Mutating a minibinder against a bacterial RidA family protein

The target is a bacterial RidA family protein: MSSSAESGLQGERIERTRSVDGLPEPTGPYSWAVTWGRLLCISGLRGIDPATGVPVERDDDRLRLIFDHLGRILCHHGCSSRDVLATRVYVTDMARLRPPVNDAYQRFFGPDLPTRTIVEVSALNQGDSVEIEAVAALRSCPGNDGDAELAGDLAGPYGLFFV

The starting minibinder is: MSPQEKLLDLLYDLSFKYARESIETAKNLFKIIDIVKNPGEEGIEEKIYSIMKKLDIDPEDFDALKELAEAFLEEQQ

Backbone model:
């Protein structure tokens, strides 16, 4: 390994995201997401209502909010559901929760399914029933090609009409 | 389902669909979701429509969104 490899790494740093629009503050000492190189690691999501700081009550609503938060974290990092590599699902009742988890996966990932492990656990924090963690691939490495930070603000057919 | 719930269900589906194509479109749909969940007191119609005008989505999706947004806004009056 040469010294030129070390100077080539000056743009590869660990970055931590603790605030994402539409998500609450983390409920403990962790980040919502951490990036390094092409990796985006995402903390377990439990469907915490940003307004109350506690999980929503109905399982379908919890899953919807989990995937809303996942989508927001992904978009915050310039990614989408297509970029998710791996997921792990923790449930407190496999028979009750695996079917709605499967439905939520189809709605969110569509044809681009990530890997998945689903396990039953004795409990989740705050009496929650489902938690999902994910790892995604960044579409470009920070510092990989320093020209892509263009502010293409006029996306869409109507962008030129609105300032 | 209430007009609010119907609108949110469509908005979540659209945000998932369009996140694959445009991060900007998904972010705008997130903003509408936030307004619909907590509408506040004033100007929600103008806020929602101003964001909807920015959406680069298929006409059929836009028509469905417009129909449900109008029903929701009618109930807010």
């Amino acid at each position: 390994m040469s010294s030129s490899a070390e100077s080539g790494l000056q743009g590869e740093r660990i970055e931590r995201t603790r605030s994402v629009d539409g998500l609450p503050e983390p409920t403990g000492p962790y980040s919502w997401a951490v990036t390094w190189g092409r990796l985006l690691c995402i903390s377990g999501l439990r469907g915490i209502d940003p307004a109350t700081g506690v999980p929503v009550e109905r399982d379908d609503d919890r899953l919807r909010l989990i995937f809303d938060h996942l989508g927001r974290i992904l978009c915050h990092h310039g990614c989408s559901s297509r970029d998710v590599l791996a997921t792990r699902v923790y449930v407190t009742d496999m028979a009750r929760l695996r079917p709605p988890v499967n439905d939520a996966y189809q709605r969110f990932f569509g044809p681009d399914l990530p890997t998945r492990t689903i396990v039953e656990v004795s409990a989740l924090n705050q009496g929650d029933s489902v938690e999902i963690e994910a790892v995604a691939a960044l579409r470009s490495c920070p510092g990989n090609d320093g020209d892509a930070e263009l502010a293409g603000d006029l996306a869409g057919p109507y962008g030129l009409f609105f300032v | 389902m209430s007009p609010q719930e119907k609108l949110l269900d469509l908005l979540y589906d659209l945000s998932f669909k369009y996140a694959r194509e445009s991060i900007e479109t998904a972010k705008n749909l997130f903003k509408i979701i936030d307004i619909v969940k907590n509408p506040g007191e004033e100007g929600i119609e103008e806020k929602i429509y101003s964001i909807m005008k920015k959406l680069d989505i298929d006409p059929e999706d836009f028509d469905a969104l417009k129909e449900l947004a109008e029903a929701f806004l009618e109930e807010q009056q």

All structures and binding effects described here are computed predictions, not laboratory measurements.

1. The predicted verdict on mutating the binder's asparagine 28 to arginine and phenylalanine 30 to methionine, both in helix 2, is improved binding. Asn28 has no steady partner, whereas the longer Arg28 hydrogen-bonds to the backbone of target Gly152. Met30 keeps the packing against target Gly71 and Arg72, gives up Cys75 and adds a backbone hydrogen bond with Arg72. The pose also shifts, and neither mutation can be credited alone. Both are carried forward.

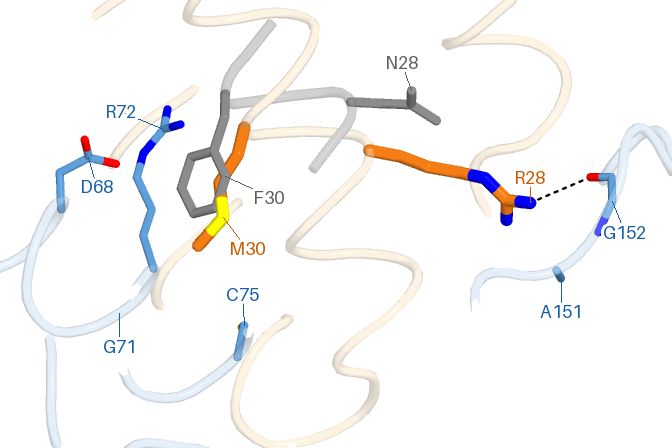
Phenylalanine 30 to methionine and asparagine 28 to arginine, with old side chains gray, new ones orange, and target residues including Arg72 and Gly152 blue. Only one of the repeated predictions is pictured each time, with dashes for its possible hydrogen bonds; a bond that most other predictions lack is treated as absent in the text.

2. Introducing isoleucine 23 to tyrosine and isoleucine 33 to leucine in helix 2 is predicted to lower binding sharply. Ile23 nestles against target Cys75, Gly78 and Cys79, which Tyr23 only grazes, while position 33 stays marginal either way. Binder Met30 also loses its backbone hydrogen bond. The patch may suit a compact aliphatic side chain better than a large ring, although the tyrosine is not tested alone.

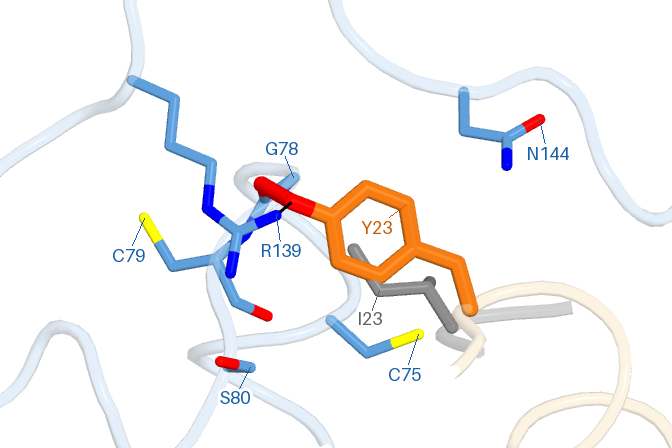
Isoleucine 23 to tyrosine, beside target Cys75, Gly78 and Cys79.

3. The variant with alanine 26 to tryptophan and aspartate 34 to threonine, in helix 2, falls far below the running best in predicted binding. Ala26 lightly touches target Cys75, and Asp34 forms a salt bridge with target Arg72. The variant cannot be placed reliably, so its contacts are unknown. Crowding by tryptophan and loss of the charge pair are both plausible causes.

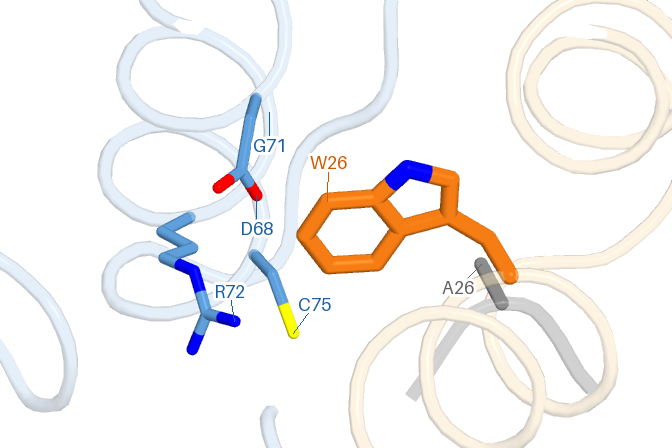
Alanine 26 to tryptophan, near target Gly71, Arg72 and Cys75.

4. The modelled effect of arginine 20 to tryptophan, in helix 1, is a large reduction in target engagement. Arg20 lies against target Arg82 and makes hydrogen bonds to the target backbone at Arg107 and Phe108. With tryptophan, no dependable binding arrangement emerges. A rigid indole probably cannot reproduce the reach and hydrogen bonding of arginine.

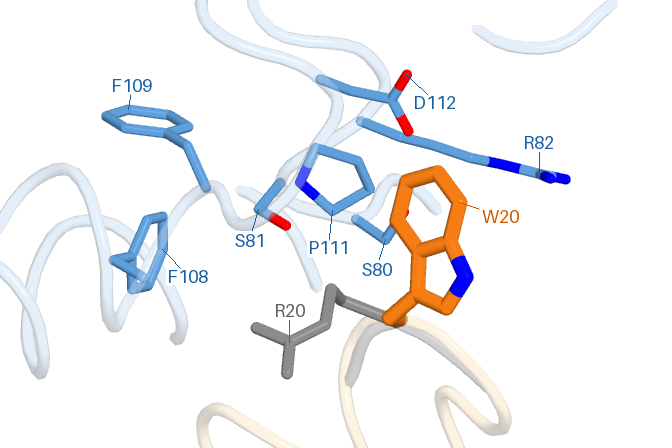
Arginine 20 to tryptophan, with target Arg82, Phe108 and Phe109.

5. Carrying glutamate 24 to proline and arginine 28 to asparagine in helix 2, the binder is expected to bind about as well as the running best. Pro24 rests on target Gly146, where Glu24 has no lasting contact, while Asn28 gives up the hydrogen bond to target Gly152. A gain and a loss may cancel, or both may matter little. Neither mutation is kept from this design.

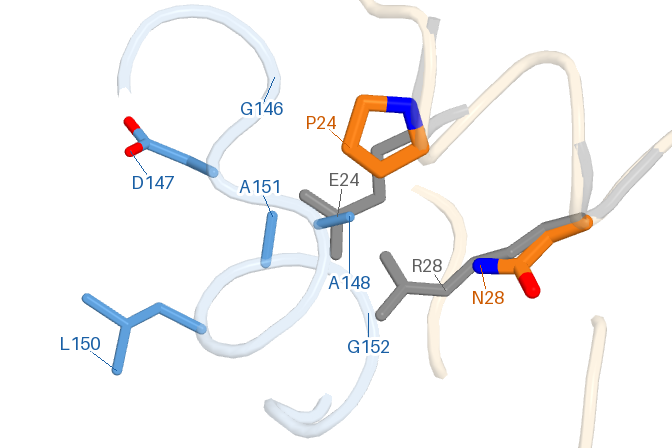
Glutamate 24 to proline and arginine 28 to asparagine, near target Gly146 and Gly152.

6. With lysine 37 to arginine in helix 2, the prediction is a tighter binder than the running best. Lys37 merely brushes target Pro50 and Leu65. Arg37 packs against that leucine and forms salt bridges with target Asp49 and Asp61. Since the charge is unchanged, the benefit probably comes from the broad guanidinium group reaching carboxylates that lysine misses. This mutation is carried forward.

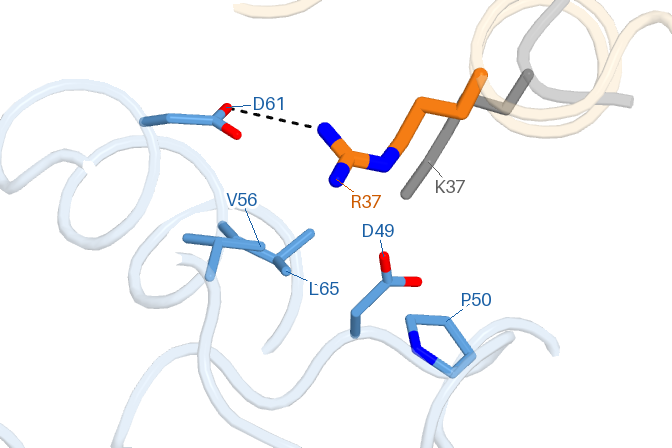
Lysine 37 to arginine, with target Asp49, Asp61 and Leu65.

7. The computed verdict on aspartate 9 to leucine in helix 1, with tyrosine 49 to phenylalanine in helix 3, is reduced binding. Asp9 pairs with target Arg64 and Arg107, whereas uncharged Leu9 can only lean on Arg64. Either ring at position 49 contacts target Phe162. The lost charge pairs at position 9 are therefore the likelier explanation, though binder Arg37 also loses its bridge to target Asp61.

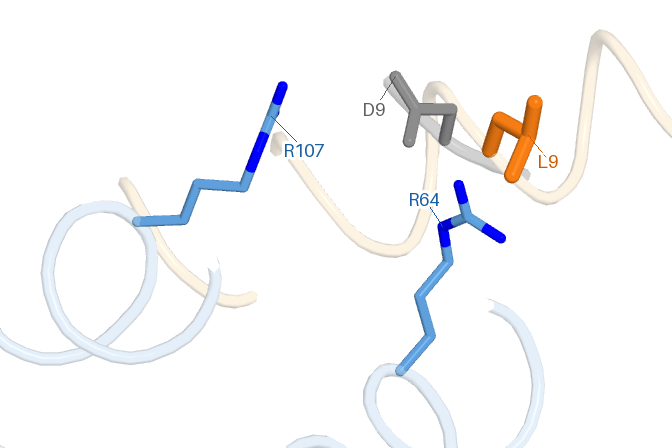
Aspartate 9 to leucine, beside target Arg64 and Arg107.

8. Introducing aspartate 58 to glutamate, in the loop between helices 3 and 4, is predicted to leave binding about the same. Asp58 only skims target Tyr158, and Glu58 has no stable contact, as fits a peripheral position. The bridge from binder Arg37 to target Asp61 disappears here too, suggesting that this particular pairing is dispensable. The running best stays.

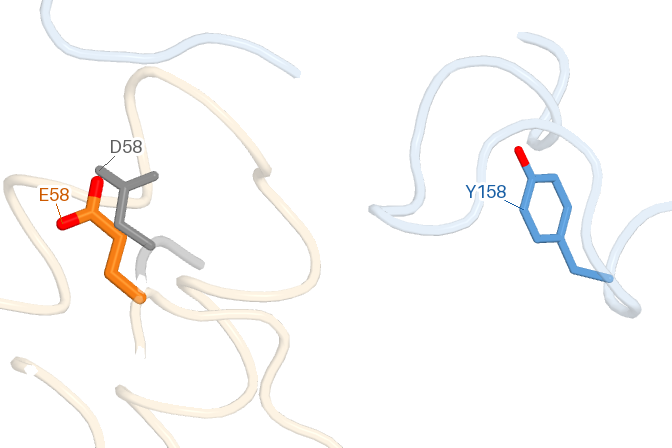
Aspartate 58 to glutamate, near target Tyr158.

9. The lysine 27 to aspartate variant, altered in helix 2, is predicted to underperform the running best by a wide margin. Lys27 makes glancing contact with target Cys75, and Asp27 makes no steady one. Binder Arg20 loses its hydrogen bond to target Phe108, and binder Arg37 its bridge to Asp61. The local contacts hardly explain so large a drop; repulsion from nearby target Asp147 is one possibility.

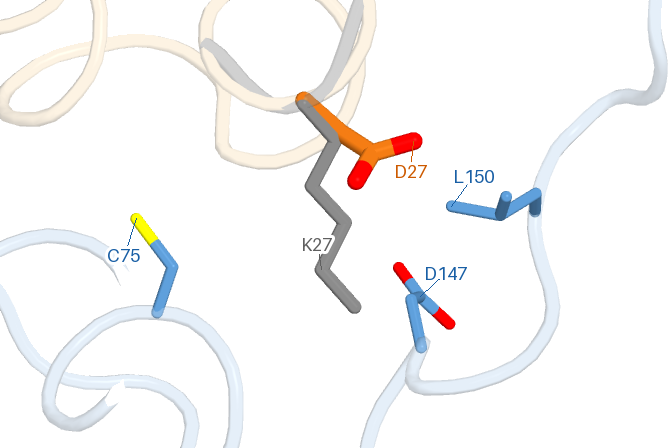
Lysine 27 to aspartate, with target Cys75, Asp147 and Leu150.

10. The predicted effect of alanine 26 to lysine in helix 2 and phenylalanine 62 to leucine in helix 4 is greatly reduced engagement. Phe62 sits against target Tyr158, Phe161 and Phe162, an aromatic cluster that Leu62 fails to hold. Lys26 trades alanine's faint contact with target Cys75 for one with Gly71. The pose shifts, and binder Tyr49 and Met52 leave target Phe162. Either the missing ring or the added bulk and charge could be responsible.

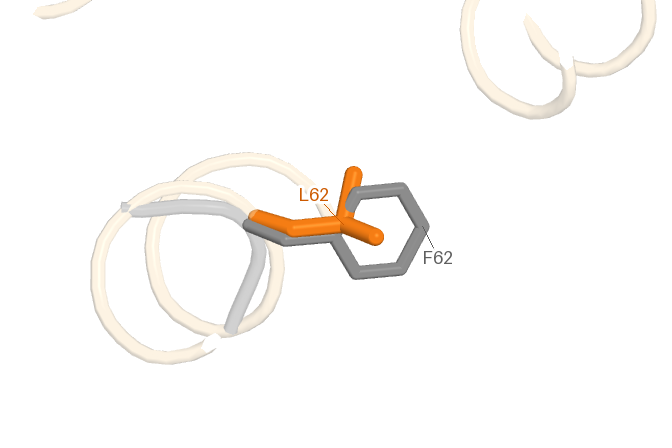
Phenylalanine 62 to leucine, with the old binder laid onto the new pose and no target residue close enough to draw.

11. Carrying glutamate 5 to tryptophan in helix 1 and glutamate 24 to proline in helix 2, the binder is predicted to be stronger than the running best. Position 5 exchanges a salt bridge with target Arg58 for packing against Asp61, and Pro24 again meets target Gly146. Binder Asp9 gains a backbone hydrogen bond and Asp13 a salt bridge, both with target Arg64, while binder Arg20 regains a backbone hydrogen bond with target Arg82. Helix 1 may thus be better seated, though neither mutation is isolated. Both are carried forward.

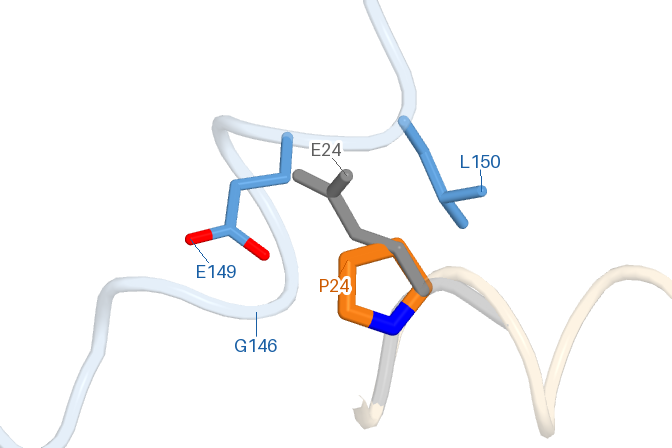
Glutamate 24 to proline, beside target Gly146, Glu149 and Leu150.

12. With arginine 20 to tyrosine in helix 1, the prediction is a looser binder than the running best. Arg20 hydrogen-bonds to the backbone of target Phe108, despite sitting near the like charge of target Arg82. Tyr20 removes that repulsion and hydrogen-bonds to target Ser81, Asp112 and the Phe109 backbone. These contacts look reasonable and do not explain the decline, a reminder that new hydrogen bonds need not improve a design.

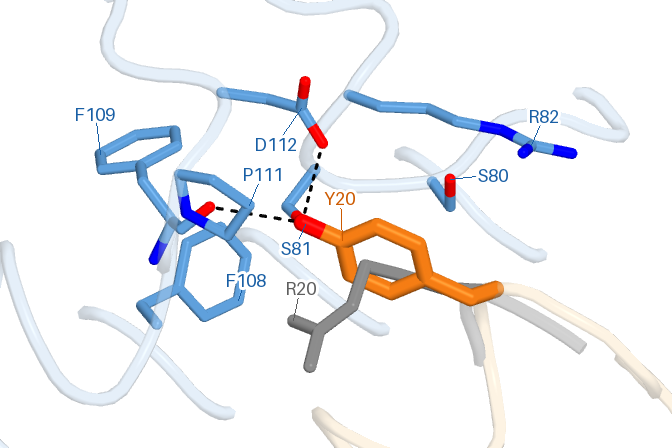
Arginine 20 to tyrosine, among target Ser81, Arg82, Phe109 and Asp112.

13. The predicted verdict on proline 24 to tyrosine in helix 2 and lysine 53 to glutamine in helix 3 is reduced binding. Position 24 moves from target Gly146 to Glu149, and binder Lys27 loses the packing it now has against target Cys75. Gln53 preserves lysine's contacts with target Gly156 and Gly159 and adds Phe162. The disturbance in helix 2 seems the likelier cause, although removing lysine's charge could contribute.

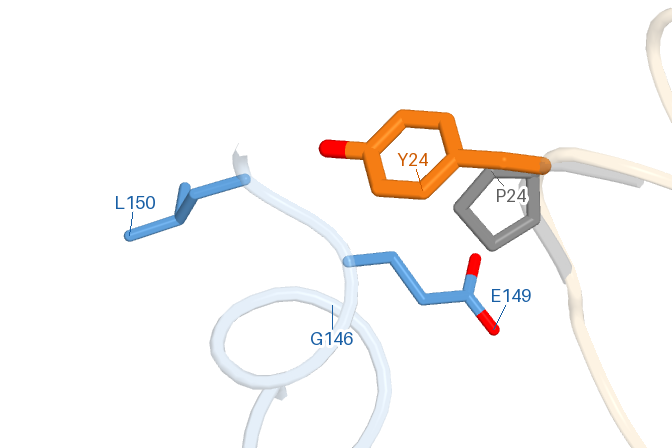
Proline 24 to tyrosine, near target Gly146 and Glu149.

14. Introducing phenylalanine 16 to tyrosine in helix 1 and aspartate 56 to leucine in the loop is expected to leave binding essentially intact. Tyr16 keeps the ring against target Phe67 and Phe108 and adds a hydrogen bond to Arg64, though binder Asp9 loses target Arg107. Leu56 gives up aspartate's contact with target Pro157, and neighbouring backbone hydrogen bonds to target Gly156 and Tyr158 vanish. Gains may offset losses, and the running best stands.

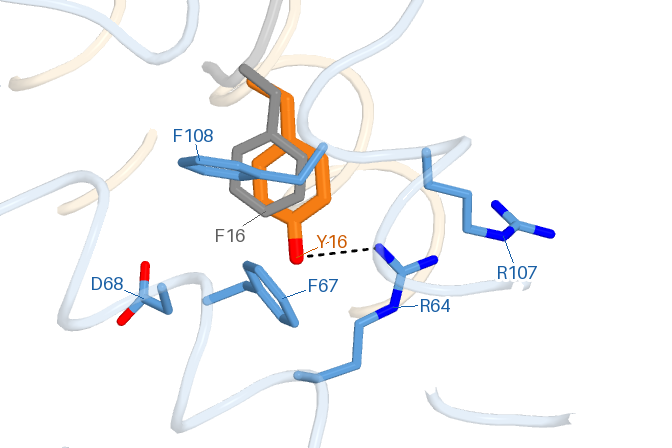
Phenylalanine 16 to tyrosine, with target Arg64, Phe67 and Phe108.

15. The variant with tryptophan 5 to alanine in helix 1 and isoleucine 23 to serine in helix 2 trails far behind the running best in modelled binding. Ala5 no longer reaches target Asp61, and Ser23 retains only a trace of isoleucine's packing against target Cys75 and Gly78. The polar contacts that binder Asp9, Asp13 and Arg20 gain in design 11 also disappear. Both mutations remove nonpolar surface, so both may contribute.

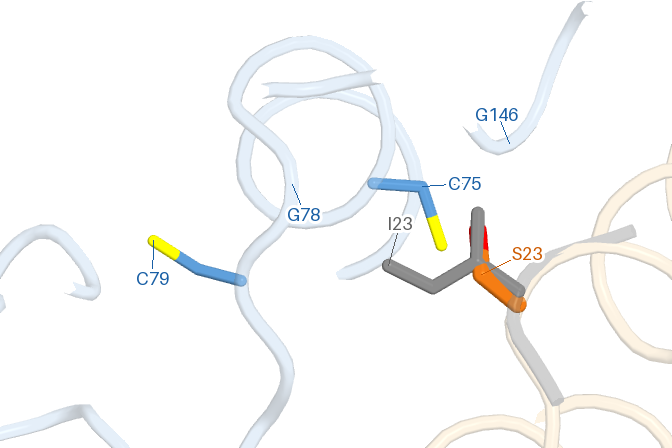
Isoleucine 23 to serine, beside target Cys75 and Gly78.

16. The computed effect of proline 59 to isoleucine and lysine 66 to phenylalanine, in helix 4, is engagement comparable to the running best. The original residues scarcely reach target Tyr158 and Phe161. Ile59 packs against both and makes a backbone hydrogen bond with Tyr158, while Phe66 meets target Phe161 and Phe162. The contacts do not explain why this extra packing brings no clear benefit. Neither mutation is kept.

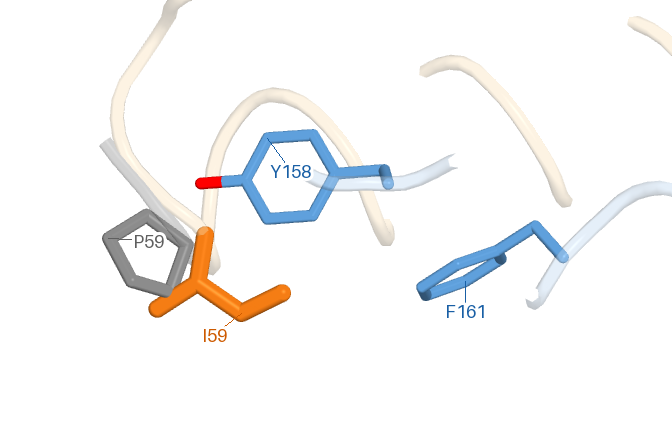
Proline 59 to isoleucine, with target Tyr158 and Phe161.

17. Carrying aspartate 9 to glutamate and phenylalanine 16 to isoleucine in helix 1, the binder is predicted to be weaker than the running best. Glu9 preserves the salt bridges with target Arg64 and Arg107 but loses the backbone hydrogen bond. Phe16 spans target Phe67, Asp68 and Phe108, whereas Ile16 reaches only Phe108, and binder Arg20 changes partners. Losing the broad ring is a plausible cause, though the longer acid may share the blame.

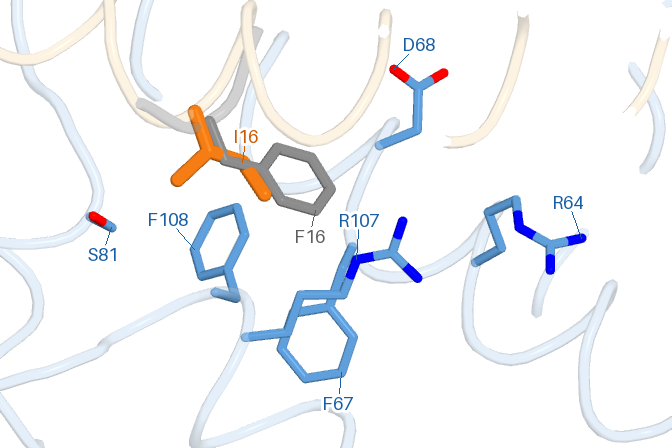
Phenylalanine 16 to isoleucine, near target Phe67, Asp68 and Phe108.

18. With aspartate 56 to serine and aspartate 58 to alanine in the loop, the prediction is a binder on par with the running best. Asp56 rests on target Pro157 and Asp58 grazes Tyr158, while neither replacement holds a contact. The pose shifts, backbone hydrogen bonds to target Gly156 and Tyr158 are lost, and binder Phe62 leaves Tyr158. These contacts appear to matter little, and the running best is retained.

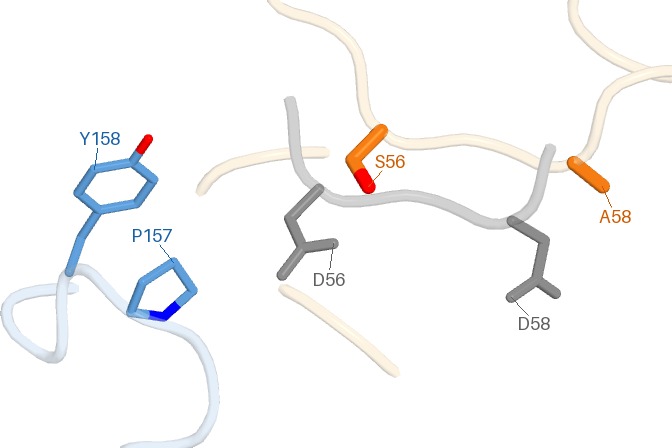
Aspartate 56 to serine and aspartate 58 to alanine, beside target Pro157 and Tyr158.

The best overall is design 11, which has a confidently modelled interface and is predicted to bind far better than the starting binder. It carries glutamate 5 to tryptophan, glutamate 24 to proline, asparagine 28 to arginine, phenylalanine 30 to methionine and lysine 37 to arginine.

Its sequence is: MSPQWKLLDLLYDLSFKYARESIPTAKRLMKIIDIVRNPGEEGIEEKIYSIMKKLDIDPEDFDALKELAEAFLEEQQ

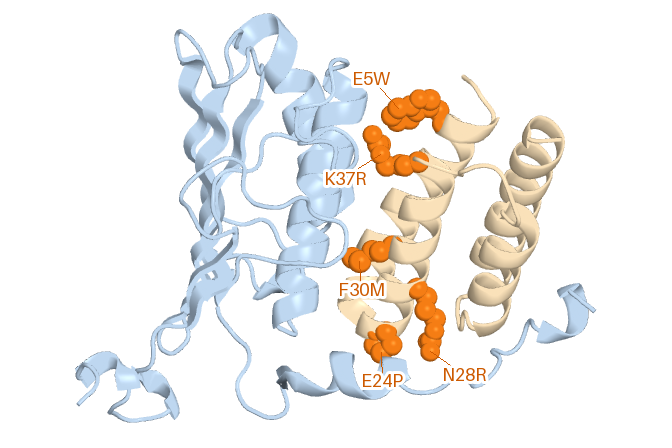
The whole final complex, with the target pale blue, the binder pale orange and side chains that differ from the start as orange spheres.

The predictions favor an interface carried mainly by binder helices 1 and 2. On helix 1, they favor acids at positions 9 and 13 facing target Arg64 and Arg107, Tyr12 against target Arg64 and Asp68, and an aromatic ring at 16 against target Phe67 and Phe108. Arginine at 20 does better than either aromatic replacement. Tryptophan at 5 and proline at 24 are favored as a pair.

On helix 2, the favored design has isoleucine at 23 against target Cys75 and Gly78, lysine at 27, and methionine at 30 and aspartate at 34 engaging target Arg72. Arginine at 28 arrives with the methionine but has no steady contact in the final complex. Arginine at 37, facing the target's acids near Leu65, is the only improvement traced to a single mutation. Farther along, binder Tyr49 and Phe62 meet the target's aromatic tail, while the loop positions 56 and 58 tolerate change and extra packing from 59 and 66 brings no clear gain.

The predictions argue most directly against tryptophan or tyrosine at binder position 20 and aspartate at 27. With less certainty, because the mutations come in pairs, they also discourage bulky residues at 26, tyrosine or serine at 23, tyrosine at 24, removing the acids at 9 and 34, and removing the rings at 5, 16 and 62.